# Nanobody replacements against an AsnC family regulator

The target is an AsnC family transcriptional regulator from Sphingomonadaceae.

Target sequence: MMQRFFIFVQAATGKASELGVAIAKSRISYIKDISSISGKWDLLLRVEIDGRRDVSQDVISQLFRFPNIVKTKTVVAYAVYDPADYTLEDDFD

Starting nanobody, numbered sequentially along its chain: QVQLQESGGGLVQAGESLRLSCAASGGTLSAYIMGWFRQAPGKEREFVASIIVSKGTPYAMDFVKGRFTISRDNSKNTLYLQMNSLKPEDTAVYYCAAIVAIGGFGGTVNYAYWGQGTQVTVSS

In silico complex, binder last:
Amino acid sequence: MMQRFFIFVQAATGKASELGVAIAKSRISYIKDISSISGKWDLLLRVEIDGRRDVSQDVISQLFRFPNIVKTKTVVAYAVYDPADYTLEDDFD
Amino acid sequence: QVQLQESGGGLVQAGESLRLSCAASGGTLSAYIMGWFRQAPGKEREFVASIIVSKGTPYAMDFVKGRFTISRDNSKNTLYLQMNSLKPEDTAVYYCAAIVAIGGFGGTVNYAYWGQGTQVTVSS
């Protein structure tokens, strides 16, 4: 069963784009996409990992190998409401 | 707020060994995933190794695999980097960092904390 995490990242001043590219180039398999975002955080990472064990600490520790990360905030997504998973009556015609 | 102080750097010959220490105050190492980074002249700071202090689970980059060992002594609140078979390419300022607070997945903010660095110079 896959678990989803969202990680908000604040980069060192002026380093947000460089940090986003560096994380993308690292090919960390559990990082499914990386977005630049508005507000007080610079990047939003969508992470999907196997939830059968405490792998999240081991896997997420690789994220902090990037020295331009100032702070992070990690939230767990417990449910996914994908519109494609819900069938409307007229979709059967 | 954790404060970190590195020590144990110096000048050594290629092939020799050196052990770096990182003493923590104002916080407990076991509350963190800890790491070592290095920065050579004219280069960006790069990751070397990390450890989940509470578990003792280490991770090291391939370029130091088999030569460097990260460890900790919780009774002394101290992180170590044992560096063996040193090469001139290992010359850098080495930094200790407290990277991720254990239990930081509940929406709390995790700050990265850094030491001041210790110089390692490996002569050929």

Every structure and binding verdict here comes from computation rather than experiment.

1. Does predicted binding rise after two CDR3 replacements, phenylalanine 105 to leucine and glycine 106 to glutamate? No, it falls sharply, and the starting nanobody remains the working design. Phe105 lay against target Ser56, Gln57, Ile60 and Thr74, while Gly106 grazed Thr74. The variant has no reliable pose, and either replacement could be responsible.

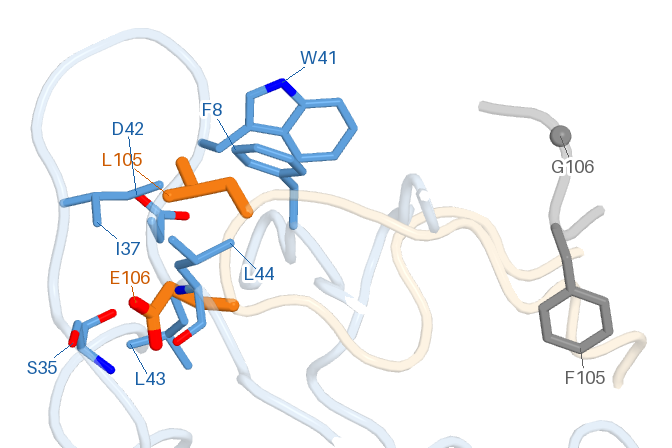
Leu105 and Glu106 overlaid on the earlier pose near target Trp41 and Leu43, with old side chains gray, new ones orange and target residues blue. Throughout, dashed lines are the polar contacts of just the one model drawn; the text follows the consensus of the predictions, so the two can differ.

2. How is predicted binding affected by changing glycine 107 to glutamine in CDR3? Very negatively. Gly107 made a backbone hydrogen bond with target Thr74, on a strand, and with glutamine the model cannot place the binder confidently. The loop may need glycine's flexibility or small size here.

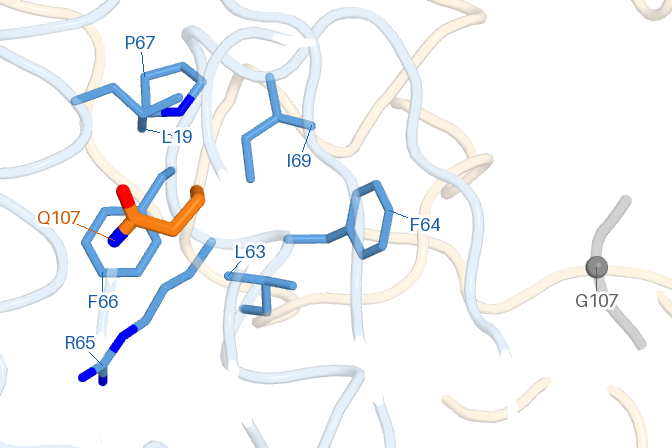
Glycine 107 to glutamine, overlaid on the earlier pose, with target Phe64, Arg65 and Phe66.

3. Could isoleucine 102 to proline, in CDR3, weaken the interaction? Yes, it likely does. Ile102 only brushed target Gln57, yet the variant lacks a dependable pose. Proline's rigid backbone is a more plausible cause than the loss of so light a contact.

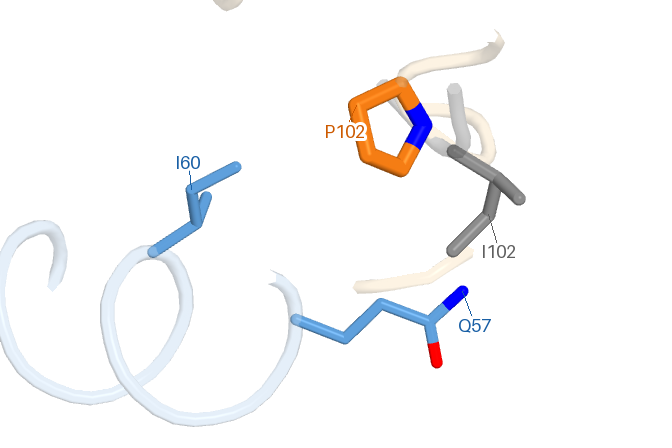
Isoleucine 102 to proline, with target Gln57 and Ile60.

4. Is glycine 104 to histidine, in CDR3, bad news for predicted binding? No, it is neither good nor bad, and it is not kept. Gly104 skimmed target Thr74, and histidine finds no lasting partner. Packing on target Phe64 shifts from binder Val100 to Ile33 and Phe37, with no evident benefit.

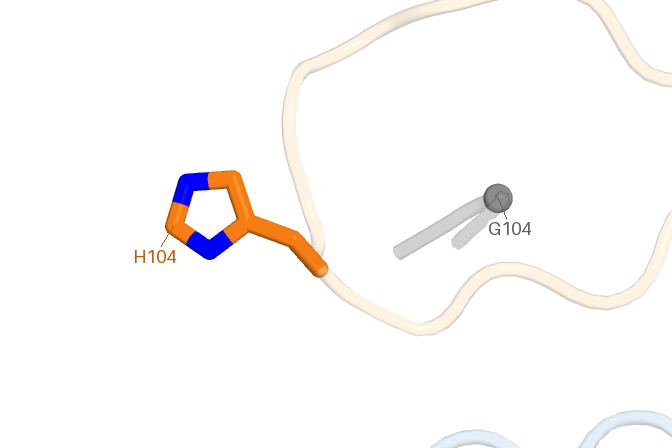
Glycine 104 to histidine, with the old binder overlaid on the new pose and no target residue near enough to draw.

5. Where does the asparagine 110 to histidine variant stand in predicted binding? Ahead, so it becomes the working design. This CDR3 position keeps its backbone hydrogen bond to target Thr72, and the ring adds packing on Ile60 and Phe64 of the target helix. Covering that hydrophobic patch probably explains the gain. Binder Tyr32 also engages target Gln57 and Ile60, although binder Lys55 loses its salt bridge to Asp54.

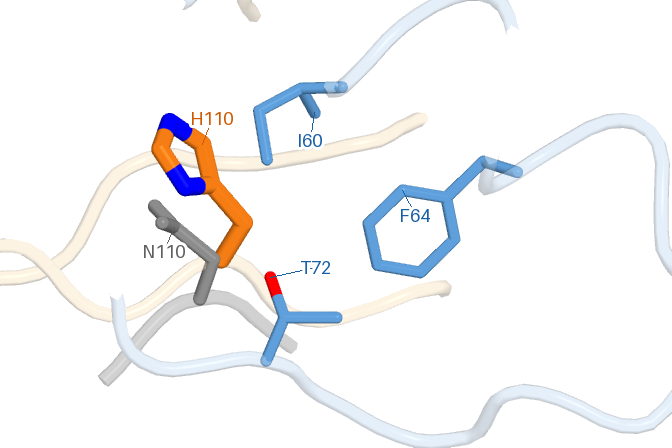
Asparagine 110 to histidine, with target Ile60, Phe64 and Thr72.

6. Would serine 50 to threonine in CDR2, with glycine 107 to isoleucine, make the binder better? Probably not; it looks far worse. Both positions touch the target only lightly before and after, but the pose shifts, and binder Tyr32 loses its hold on target Gln57 and Ile60. Round 2 casts suspicion on position 107, though Thr50 may contribute.

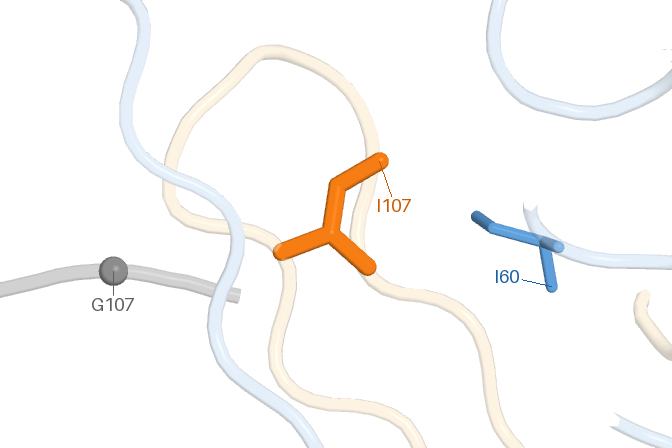
Glycine 107 to isoleucine, with target Ile60 and the old binder overlaid on the new pose.

7. Does predicted binding rise after tyrosine 59 to phenylalanine in CDR2, with glycine 107 to alanine? No, it drops steeply. Tyr59 rested on target Arg65, a contact phenylalanine does not hold. Ala107 merely grazes the target strand, and binder Tyr32 again lets go of Gln57 and Ile60. Even a methyl group may be too much at 107, but this pair cannot prove it.

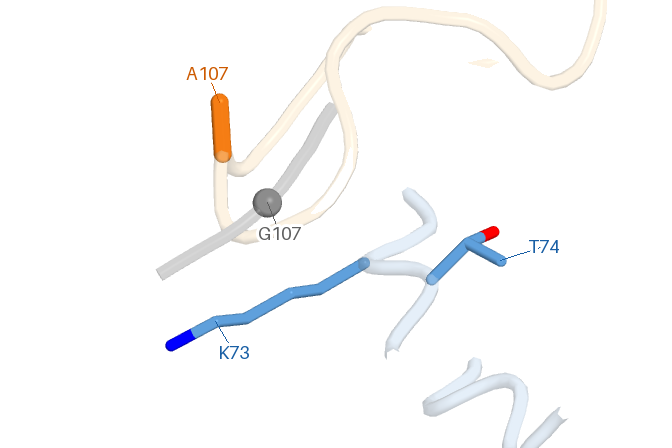
Glycine 107 to alanine, with target Lys73 and Thr74.

8. How is predicted binding affected by tyrosine 32 to leucine in CDR1, with histidine 110 back to asparagine? Very negatively; no trustworthy pose remains. Tyr32 hydrogen-bonded to target Ser56 and the Gln57 backbone, and both replaced rings packed on Ile60. The variant differs from the starting nanobody only by Leu32, which suggests that the tyrosine matters in its own right.

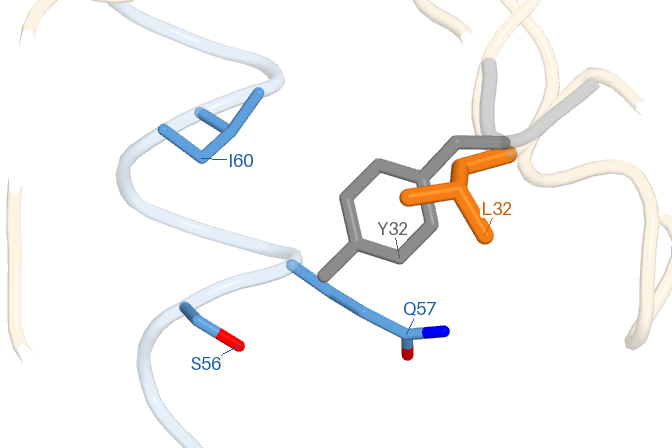
Tyrosine 32 to leucine, overlaid on the earlier pose, with target Ser56, Gln57 and Ile60.

9. Could serine 54 to proline, in CDR2, weaken the interaction? Unlikely; it should stay similar, and the working design keeps serine. Proline gives up a hydrogen bond to target Gln57, so that bond appears dispensable.

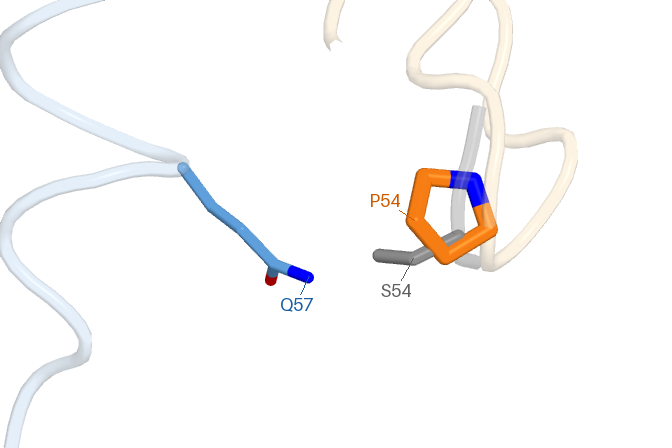
Serine 54 to proline, with target Gln57.

10. Is isoleucine 33 to serine in CDR1, with serine 50 to threonine, bad news for predicted binding? Yes, very bad news. Ile33 packed on target Ile60 and Ser61, whereas serine offers only a hydrogen bond to Ser61. Thr50 just brushes target Arg65, and binder Tyr32 loses contacts. Uncovering Ile60 is a plausible cost, but Thr50 was also in the poor variant of round 6, so the blame is unresolved.

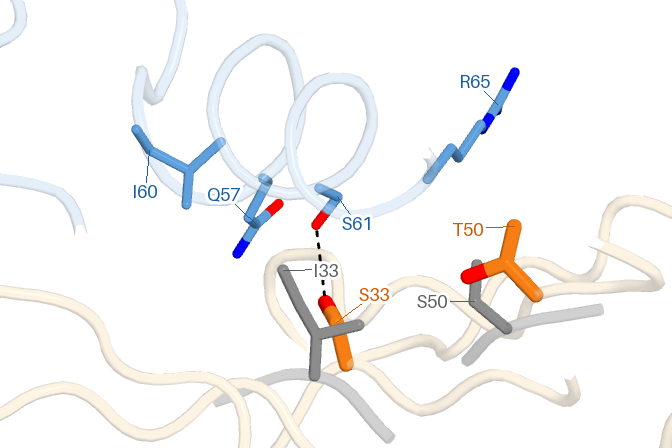
Isoleucine 33 to serine and serine 50 to threonine, with target Ile60, Ser61 and Arg65.

11. Where does a CDR2 variant with isoleucine 52 to valine and serine 54 to lysine stand in predicted binding? Level with the working design, so neither is kept. The shorter valine still packs on target Gln57. Lysine drops the hydrogen bond to that residue, which again seems to cost little.

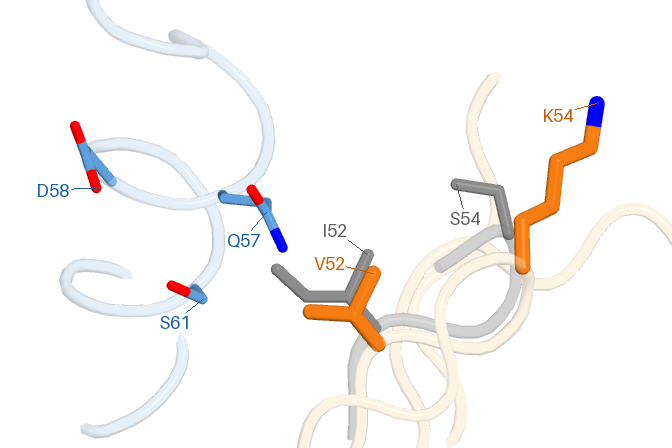
Isoleucine 52 to valine and serine 54 to lysine, with target Gln57, Asp58 and Ser61.

12. Would threonine 108 to glutamate, in CDR3, make the binder better? Probably not; it looks much worse. Glutamate forms a salt bridge with target Lys40 and packs on Trp41, but Thr108's backbone hydrogen bond to Thr74 disappears, as do binder Tyr32's contacts with Gln57 and Ile60. Reaching for the new partner may pull the loop out of position.

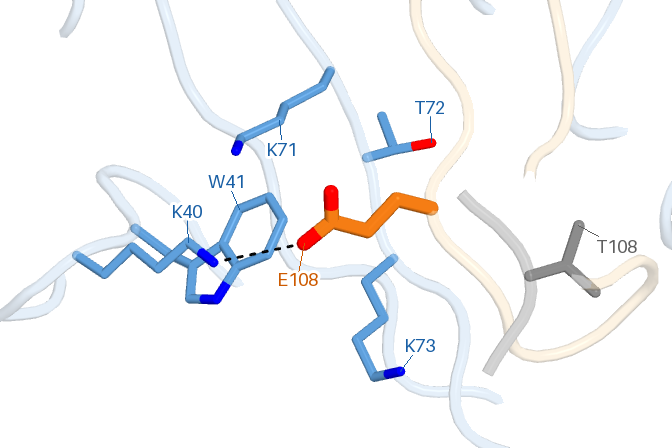
Threonine 108 to glutamate, with target Lys40, Trp41 and Lys73 and the old binder overlaid on the new pose.

13. Does predicted binding rise after lysine 55 to tyrosine in CDR2, with valine 109 to glutamine in CDR3? No, it falls a long way. Tyrosine loses Lys55's hydrogen bond to target Gln57. Val109 lay against target Lys71 and Lys73, while glutamine keeps only Lys73. Valine suits strand pairing and can pack on lysine's nonpolar stem, but the two effects cannot be separated.

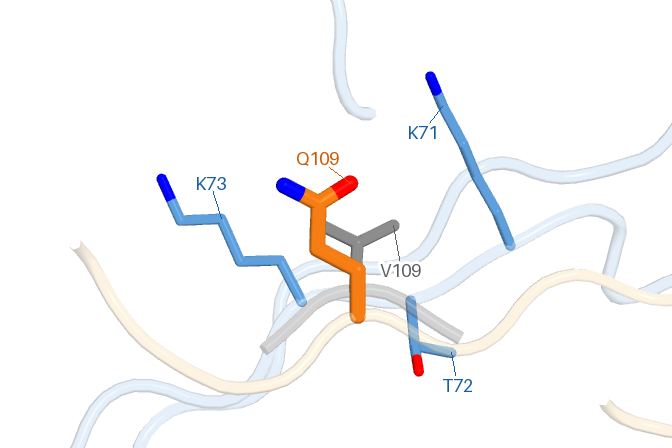
Valine 109 to glutamine, with target Lys71, Thr72 and Lys73.

14. How is predicted binding affected by tyrosine 59 to arginine? It isn't, really, and tyrosine stays. Packing on target Arg65 gives way to a salt bridge with Asp58, while the new positive charge sits close to Arg65. Attraction and repulsion may roughly cancel.

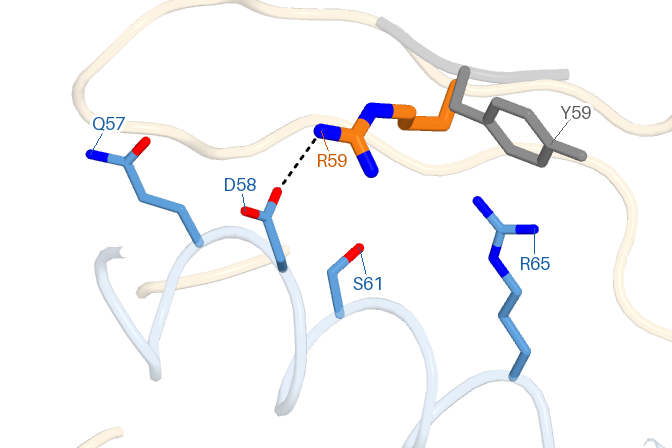
Tyrosine 59 to arginine, with target Asp58 and Arg65.

15. Could alanine 112 to arginine, in CDR3, weaken the interaction? Unlikely; it should strengthen it, and Arg112 joins the working design. Alanine's packing on target Phe64 and backbone hydrogen bond to Val70 both survive. Arginine adds packing on Val70 and hydrogen bonds to the backbone of Phe64 and Phe66. Its guanidinium group probably suits the carbonyl oxygens exposed where the target helix ends.

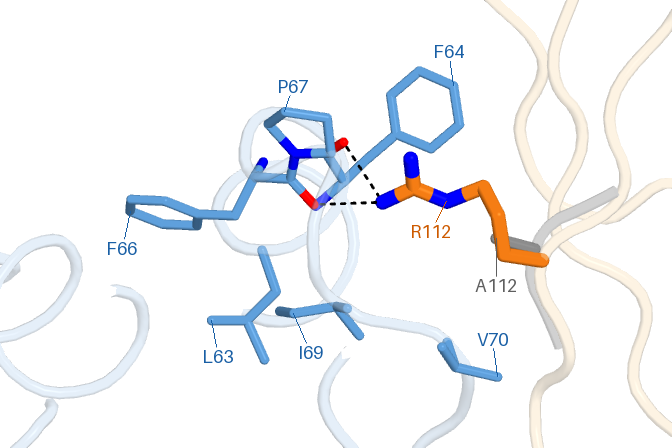
Alanine 112 to arginine, with target Phe64, Phe66 and Val70.

16. Is threonine 108 to isoleucine bad news for predicted binding? No, it makes little difference and is not adopted. In this working design Thr108 only skims target Lys73 and Thr74, and isoleucine does much the same. Both residues are beta-branched and uncharged, which may be why this replacement is tolerated where glutamate was not.

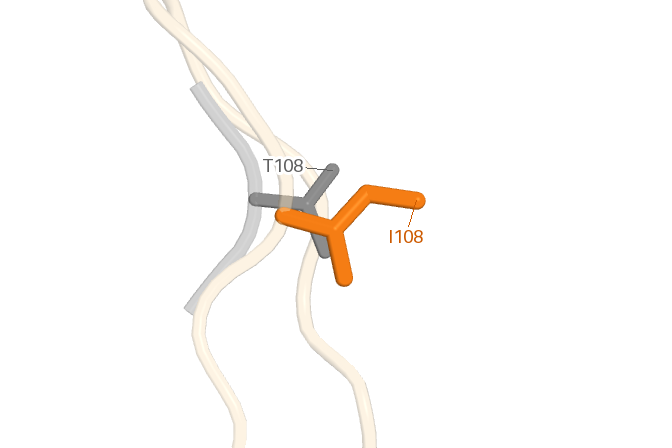
Threonine 108 to isoleucine, with no target residue near enough to draw.

17. Where does a variant with methionine 34 to tyrosine in CDR1 and tyrosine 111 to glutamate in CDR3 stand in predicted binding? Ahead, and both enter the working design. Met34 grazed target Phe64, while Tyr34 has no stable contact. Glu111 packs on target Lys71 as tyrosine did; its charge may suit that lysine, though no salt bridge appears. Elsewhere, binder Lys55 gains a salt bridge to target Asp58, and Ile33 moves from Phe64 to Ile60. Neither replacement can be credited alone.

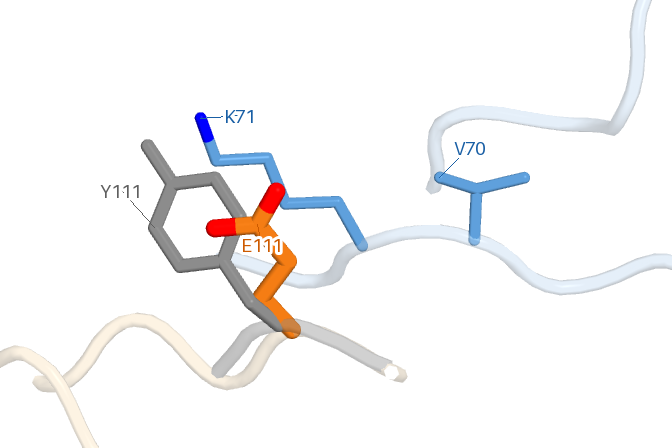
Tyrosine 111 to glutamate, with target Val70 and Lys71.

18. Would alanine 101 to glutamine, in CDR3, make the binder better? Probably not; it looks unchanged, so alanine stays. Neither residue makes lasting contact with the target.

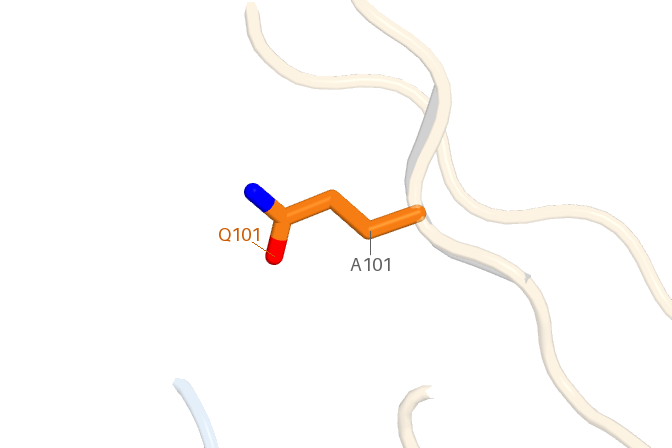
Alanine 101 to glutamine, with no target residue near enough to draw.

19. Does predicted binding rise after isoleucine 99 to alanine in CDR3? No, it stays flat, and isoleucine is retained. Alanine still packs on target Phe64. Binder His110 loses contact with that ring, but Ile33 and Phe37 gain it, perhaps compensating.

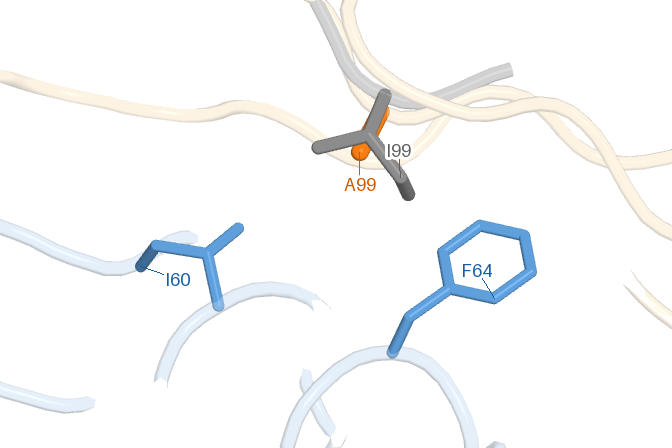
Isoleucine 99 to alanine, with target Ile60 and Phe64.

The best design overall comes from round 17. It carries Tyr34, His110, Glu111 and Arg112, and is predicted to bind far better than the starting nanobody, with a confidently modelled interface.

Final sequence: QVQLQESGGGLVQAGESLRLSCAASGGTLSAYIYGWFRQAPGKEREFVASIIVSKGTPYAMDFVKGRFTISRDNSKNTLYLQMNSLKPEDTAVYYCAAIVAIGGFGGTVHERYWGQGTQVTVSS

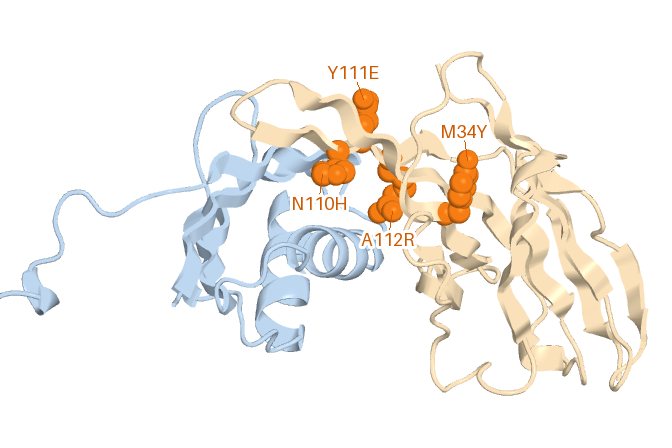
The final complex, with the target pale blue, the binder pale orange and side chains that differ from the start as orange spheres.

The predictions favor a CDR3 whose backbone pairs with the target strand, through binder positions 108, 110 and 112 to target Thr74, Thr72 and Val70. The clearest gains add side-chain contacts while preserving that pairing: histidine at 110 covers target Ile60 and Phe64, and arginine at 112 bonds to the backbone beyond the helix. Between these positions, Val109 and Glu111 lie against the target's lysines.

Along the target helix, the models favor aromatic Tyr32 and nonpolar Ile33 over Ile60, while framework Phe37, Arg45, Phe47 and Trp114 cover target Arg65 and Pro67. Binder positions 52, 54, 99, 101 and 104 tolerate the replacements tried.

The predictions argue against replacing Gly107 or Tyr32, against proline at 102 and against glutamate at 108. Less certainly, they favor keeping Ser50, Lys55, Phe105 and Gly106. A new salt bridge is not enough for a predicted gain when it displaces backbone pairing or brings like charges together.